# Designing a minibinder for a HicB-like antitoxin

How can a small protein cover exposed hydrophobic side chains that have acidic residues close beside them? This site on a HicB-like antitoxin domain-containing protein from Candidatus Berkelbacteria poses that problem to a 68-residue helical minibinder.

Target sequence: MKKHYKYIIFIKPDLPEGYYVTVPALPGCFSSGKTVEEAIENAKEAIDLHLEVLEEQHQPIVEDSGSLIYGVEFQRPVGKR

Starting binder: RNIRDVVNGAAYAEGPVQELFLRKLVAEFSDEEIERALREIRDTAVKVVGEEEVERGIEKVREAMRRR

Computed backbone of the complex, before any changes:
């Protein structure tokens, strides 16, 4: 049974259209796509290549197992929007 | 293999990982393919790492191309 790796990704709008994806645990690993689904699929391919390189050269593999993501919202009573 | 993903690692990964990607890049792809990939990823790379880091990453890739 192979080990499973988890990576948190951030999907960001690529104005005026599309999305790009960053992988905080893997510097140099990022992708883009015209849709969210395409950007995610391209990110998975980029992550897979990154892992292949690390494994071939016996480098440590950092991952996000056990990490949680929270979004918090703020409203400020003063200032510009 | 996706050349764009190899270029991203070669230009913008850190430490010994970057060197692994640099070696892979120049071993597997021609100068023309590498330059095309650098152009294609530039806009996304600027958003990810910023203009100054993009310029440094491109120079590292070009230096590796000259040394091969």
């Amino acid at each position: 049974m192979k080990k499973h790796y988890k990576y948190i990704i951030f999907i960001k709008p690529d104005l005026p259209e599309g999305y790009y994806v960053t992988v905080p645990a893997l510097p140099g690993c990022f992708s883009s796509g015209k849709t969210v689904e395409e950007a995610i699929e391209n990110a998975k391919e980029a992550i897979d290549l990154h892992l292949e390189v690390l494994e071939e050269q016996h480098q440590p593999i950092v991952e996000d197992s056990g990490s949680l993501i929270y979004g918090v919202e703020f409203q400020r009573p003063v200032g510009k929007r | 293999r996706n050349i764009r993903d190899v270029v991203n690692g070669a230009a913008y990964a850190e430490g010994p990982v970057q060197e692994l990607f640099l070696r892979k890049l120049v071993a597997e792809f021609s100068d023309e393919e590498i330059e095309r990939a650098l152009r294609e990823i530039r806009d996304t790379a600027v958003k990810v790492v910023g203009e100054e880091e993009v310029e440094r990453g491109i120079e590292k890739v070009r230096e590796a191309m000259r040394r091969r």

The target's strands present Y20, T22 and F30, with D14 nearby. A target helix presents L49, H50, V53 and L54 among acidic residues such as E45 and E52. Binder helix 3 lies on the strands, helix 2 lies against the target helix, and helix 1 reaches both.

Every structure and every effect on binding described here is computed rather than measured. Each variant is made from the reference, the best design so far, and is compared with it. Its mutations are carried forward only if it becomes the new reference.

1. What happens with P16→A and F21→V, both in binder helix 2? The pair is predicted to diminish binding sharply. F21 rests against target H50 and V53, whereas valine reaches only V53. Position 16 trades a faint touch on target Q59 for one on V53. Binder V17 gains contact with target H50 and V53, but apparently cannot replace the ring, and binder D5 comes near the like-charged target E45.

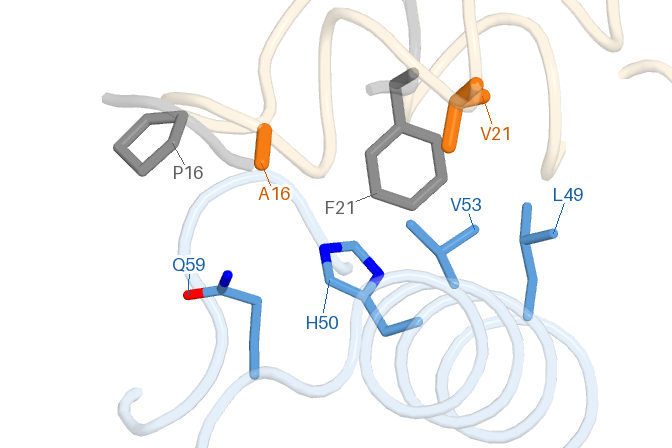
F21→V and P16→A near target L49, H50, V53 and Q59, with old side chains gray, new ones orange and target residues blue. Here and below, any dashes link polar atoms that lie close in one sampled model; the text counts only contacts that most of the models share.

2. How does the binder respond to T44→V in helix 3 and A64→E in helix 4? Predicted binding is essentially unchanged, so the reference stays. Valine resembles threonine in shape and meets the same target rings, Y20 and F30, suggesting that the hydroxyl contributes little. Position 64 has no lasting contact with the target in either form.

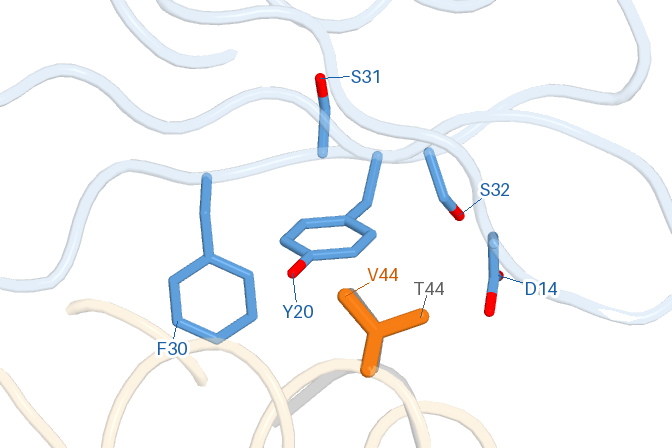
T44→V beside target D14, Y20 and F30.

3. What follows from N2→I in the opening loop and A45→G in helix 3? Together they are expected to hurt. Isoleucine settles against target L49, which asparagine only brushes, but glycine gives up most of alanine's contact with target F30. The salt bridge from binder R1 to target E52 also disappears. Either loss could matter, as could glycine's tendency to loosen a helix.

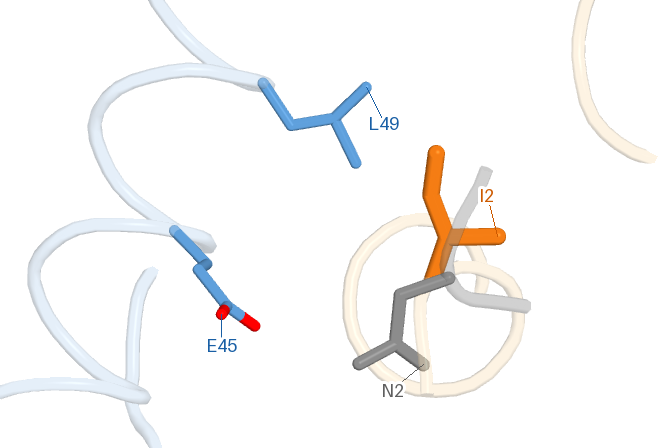
N2→I with target E45 and L49.

4. How do D5→Q and N8→S in helix 1 fare? This variant is predicted to diminish binding. Glutamine keeps the contact with target A46 and adds L49. Serine still touches target F30, but its hydrogen bond goes to the backbone of target G28, where asparagine's goes to that of F30. Binder R1 again loses its salt bridge to target E52, so the cause may lie partly beyond the mutated positions.

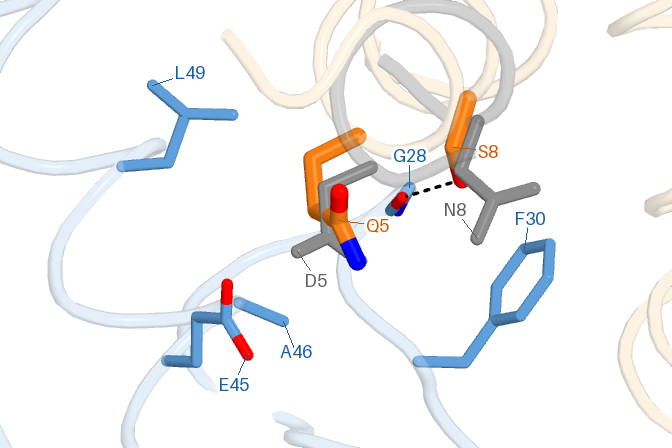
D5→Q and N8→S among target G28, F30, E45, A46 and L49.

5. What is the effect of A13→L, in the loop after helix 1, with K47→F in helix 3? They are expected to hurt badly, and the binder can no longer be placed reliably on the target. In the reference, A13 grazes target P27 and G28, while K47 lies on target Y20 and pairs with D14. Phenylalanine cannot form that salt bridge, and leucine may crowd the loop, but neither explanation can be checked.

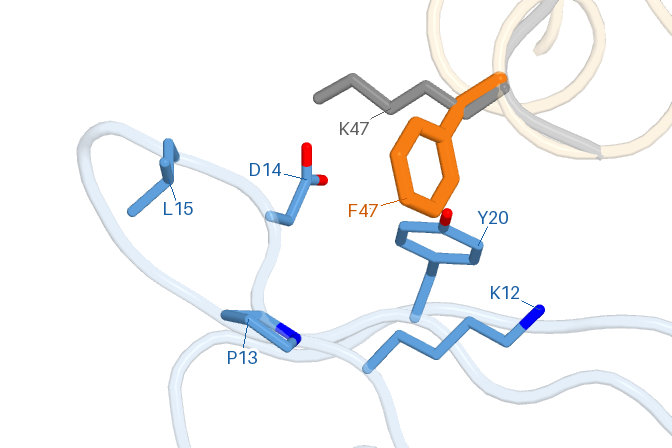
K47→F, laid onto the earlier design's pose, near target D14, L15 and Y20.

6. What about E14→D in that same loop and V48→L in helix 3? The combination is predicted to diminish binding greatly, leaving no trustworthy model of the complex. Before mutation, binder E14 leans on target P27, and V48 fits against target Y20, T22 and F30. Both mutations preserve chemical class, which suggests that length or shape matters at one position or both.

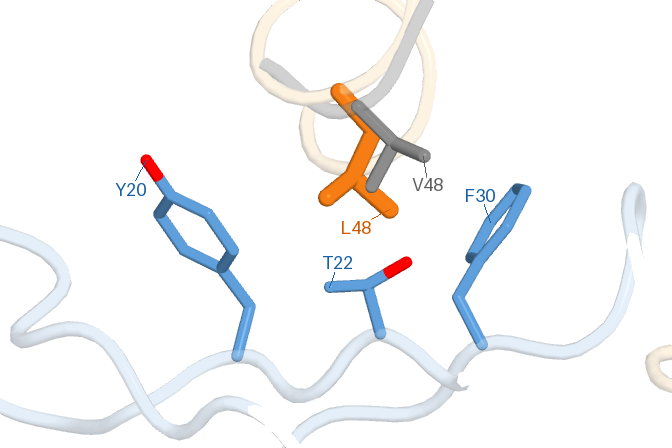
V48→L with target Y20, T22 and F30.

7. Where do L20→D in helix 2 and T44→I in helix 3 lead? They are predicted to boost binding, and this variant becomes the reference. Isoleucine offers target Y20 and F30 more hydrocarbon than threonine or valine does, a plausible source of the gain. Aspartate keeps contact with target V53 and Q57, loses Q59 and approaches the like-charged E56. Binder P16 now meets target Q59, and V17 meets V53, so neither mutation can claim sole credit.

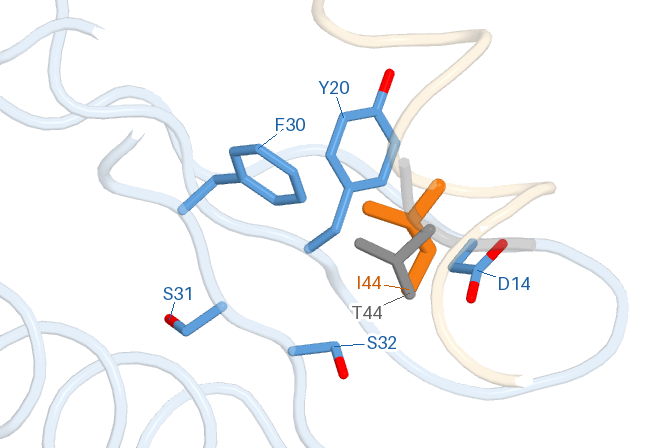
T44→I beside target D14, Y20 and F30.

8. What do the loop mutations A13→S and E14→L do? They are expected to hurt severely. In the reference, A13 skims target P27, G28 and H50, and E14 rests on P27. The variant's placement is too uncertain to read new contacts from. Since both aspartate and leucine at position 14 appear in such variants, glutamate may suit this loop, although neither is tested alone.

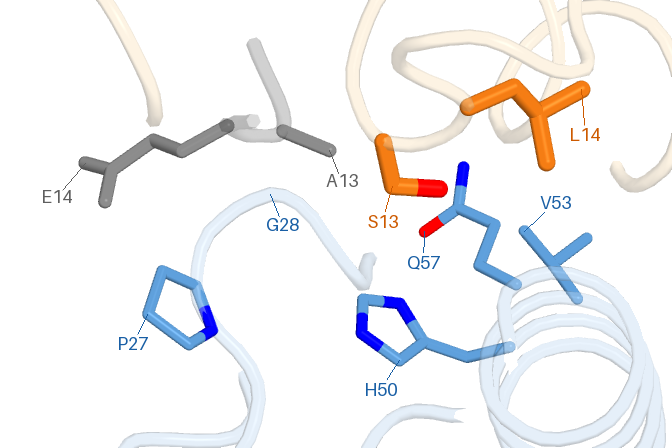
A13→S and E14→L near target P27, G28 and H50.

9. How does Y12→M in helix 1 combine with V48→Q in helix 3? The two are predicted to diminish binding steeply. Methionine stays on target F30 but has no aromatic ring to offer it. Glutamine retains target T22 and F30, loses Y20 and brings a polar amide to a largely hydrophobic patch. With variant 6, this suggests that position 48 prefers a compact nonpolar side chain.

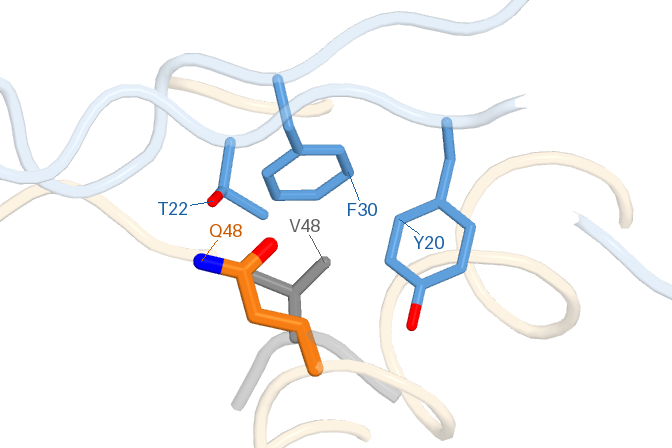
V48→Q with target Y20, T22 and F30.

10. What comes of V6→G in helix 1 and F21→Y in helix 2? This pair is expected to hurt. Tyrosine preserves the ring's contacts with target L49, H50 and V53 and adds hydrogen bonds to the side chain and backbone of H50. Position 6 only brushes target L49 either way. The contacts do not explain the result, though burying a hydroxyl or putting glycine in a helix may carry a cost.

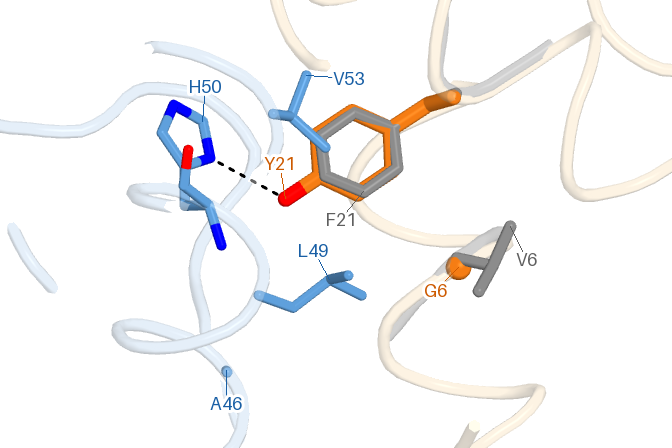
F21→Y and V6→G near target A46, L49, H50 and V53.

11. What if the binder takes A13→Y in the loop and V17→L in helix 2? That is predicted to diminish binding greatly. Tyrosine presses on target P27, G28 and H50, which alanine hardly reaches. Leucine keeps target V53 and L54 and adds Q57, while binder P16 leaves target Q59. The fuller contacts give no clear reason for the loss, but bulk at position 13 may strain the fit, as suspected in variant 5.

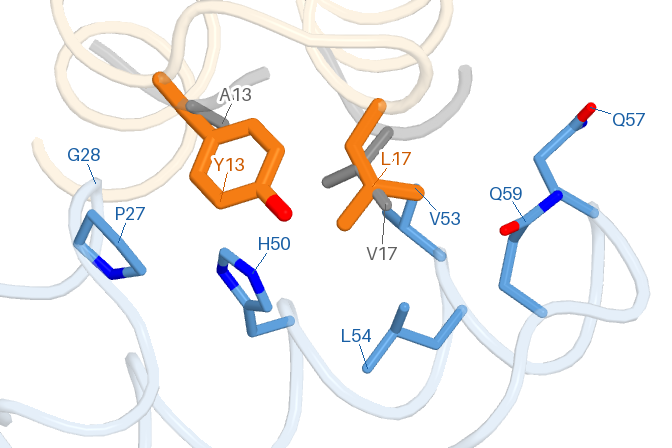
V17→L and A13→Y among target P27, G28, H50, V53, L54 and Q57.

12. How do N8→V in helix 1 and K47→V in helix 3 affect the design? They are expected to hurt a great deal. The valines keep contact with target F30 and Y20, respectively, but cannot make N8's hydrogen bond to the F30 backbone or K47's salt bridge to target D14. Hydrophobic contact seems a poor substitute for at least one of these polar interactions.

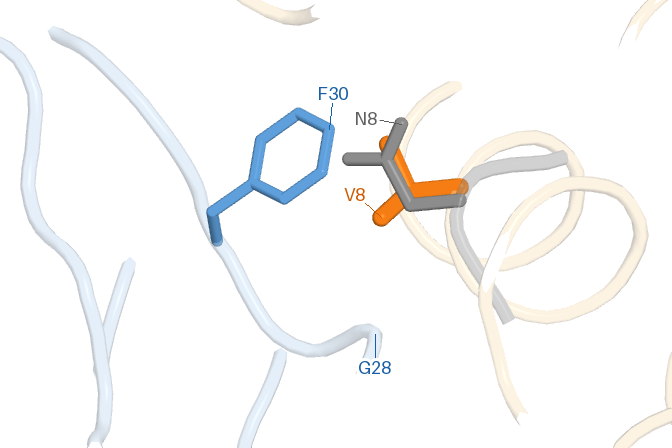
N8→V with target G28 and F30.

13. What results from G9→A in helix 1 and R23→H in helix 2? These mutations are expected to help, and both enter the reference. Where glycine merely skims target G28 and H50, alanine nestles against H50 and its backbone hydrogen-bonds to that of G28. Histidine drops arginine's faint contact with target Q57. Binder V6 and K24 gain target L49, while P16 leaves target Q59, and V17 and D20 leave V53. Alanine, which also favors helices, is the likelier contributor, though it is not isolated.

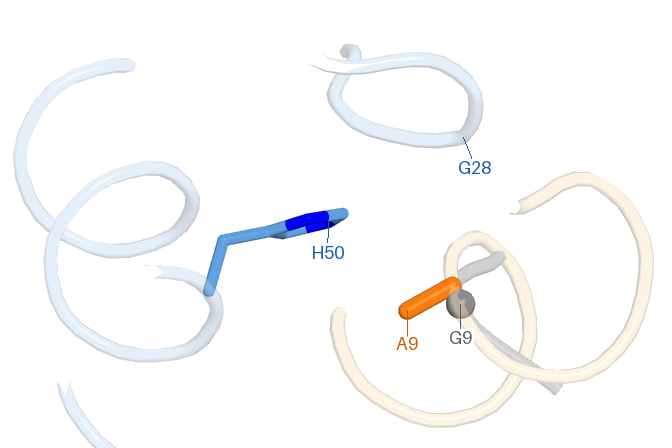
G9→A with target G28 and H50.

14. How do V6→L in helix 1 and A45→L in helix 3 play out? They are predicted to diminish binding sharply. Position 6 still meets target L49, and position 45 still meets target F30. However, binder F21 and K24 lose L49, and binder N8 loses its hydrogen bond to the F30 backbone. The larger side chains probably displace neighbors that share the same target residues.

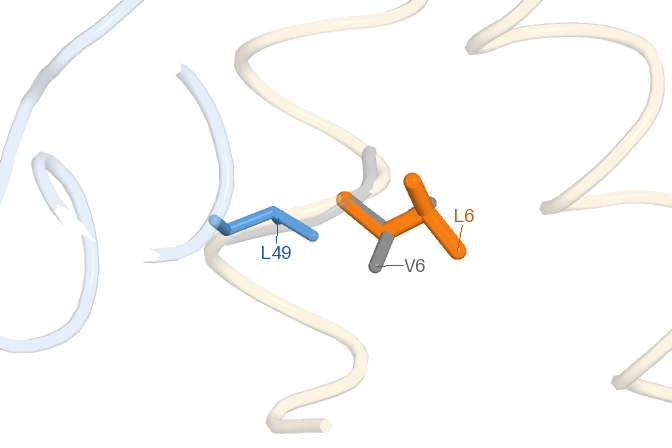
V6→L beside target L49.

15. What changes with V17→I in helix 2 and I41→T in helix 3? The variant is predicted to boost binding and takes over as the reference. Valine touches target L54 and Q59, whereas isoleucine spans V53, L54 and Q57. Position 41 has no persistent target contact before or after, though an indirect effect is possible. Leucine reaches the same residues as isoleucine in variant 11, so that loss may reflect its different branching or the accompanying A13→Y.

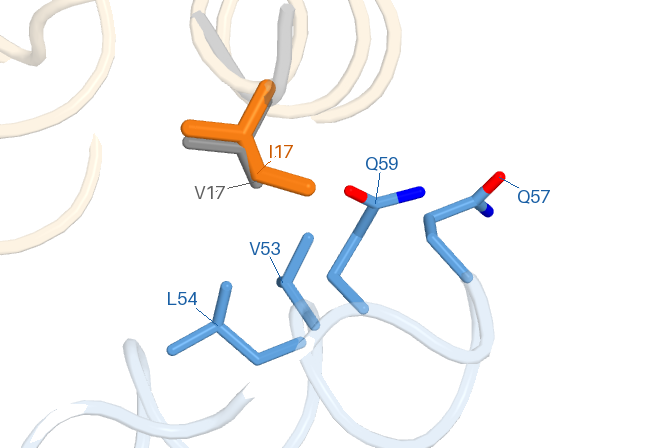
V17→I among target V53, L54, Q57 and Q59.

16. What is the outcome of N8→L in helix 1 with F21→I in helix 2? The pair is expected to hurt badly. Leucine touches target F30, as asparagine does in this reference. Isoleucine holds target V53 but loses L49 and H50, much as valine falls short in variant 1. Binder V6 and K24 also leave L49, and A9 loses its hydrogen bond to target G28. New polar links from binder D20 to target Q57 and from K24 to E56 apparently do not compensate.

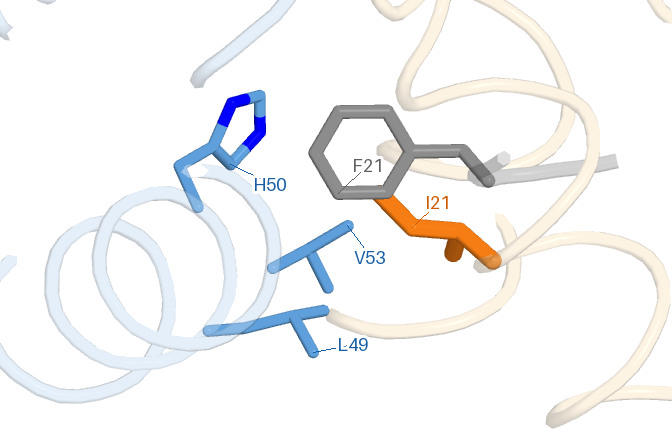
F21→I with target L49, H50 and V53.

17. How does the design fare with A9→T in helix 1 and D20→Q in helix 2? These mutations are predicted to diminish binding greatly. Threonine still hydrogen-bonds to target G28, but alanine's backbone-to-backbone link and its contact with target H50 are gone. Glutamine adds target V53 and a hydrogen bond to Q57, while binder I17 shifts from Q57 to H50 and V6 leaves target L49. A branched side chain may be too large for position 9, although glutamine could share the blame.

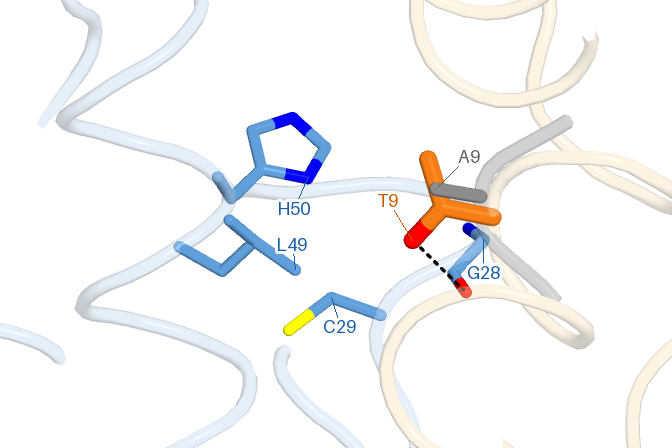
A9→T near target G28, C29, L49 and H50.

The best design overall is variant 15, which carries G9→A, V17→I, L20→D, R23→H, I41→T and T44→I. It is predicted to bind far better than the starting binder, and its interface is modelled with confidence.

Final binder: RNIRDVVNAAAYAEGPIQEDFLHKLVAEFSDEEIERALRETRDIAVKVVGEEEVERGIEKVREAMRRR

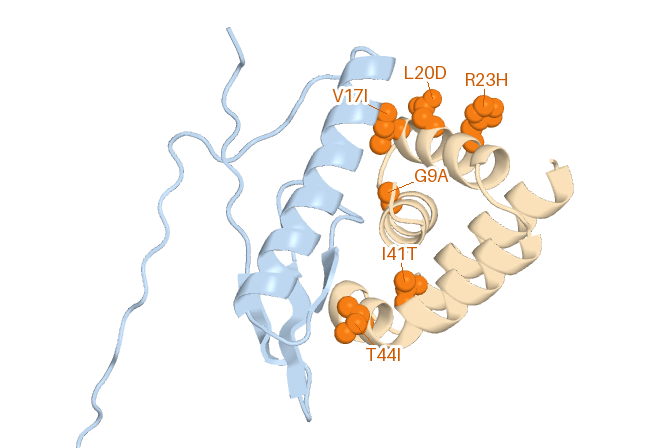
The whole final complex, with the target pale blue, the binder pale orange and the side chains that differ from the start as orange spheres.

What does this target want from a binder? Because the mutations come in pairs, preferences at single positions are inferences. Against the target helix, the predictions favor phenylalanine at binder position 21, covering target L49, H50 and V53, and isoleucine at 17. They favor alanine at 9, close to target G28 and H50. Over the target's Y20 and F30 patch, they favor closely fitted binder side chains: Y12, I44, A45 and V48. Around these contacts, the favored design keeps binder N8 by target F30 and E14 by target P27, and it answers the acidic border with positive charge. Binder K47 pairs with target D14, R1 with target D48 and E52, and K24 with E52.

The predictions argue against trading the ring at binder position 21 for a branched side chain, removing the charge at 47, adding bulk at 13, 45 or 48, going beyond alanine at 9, or introducing glycine into helices. Extra contact alone is a poor guide here, since several variants that add it are still predicted to bind less well.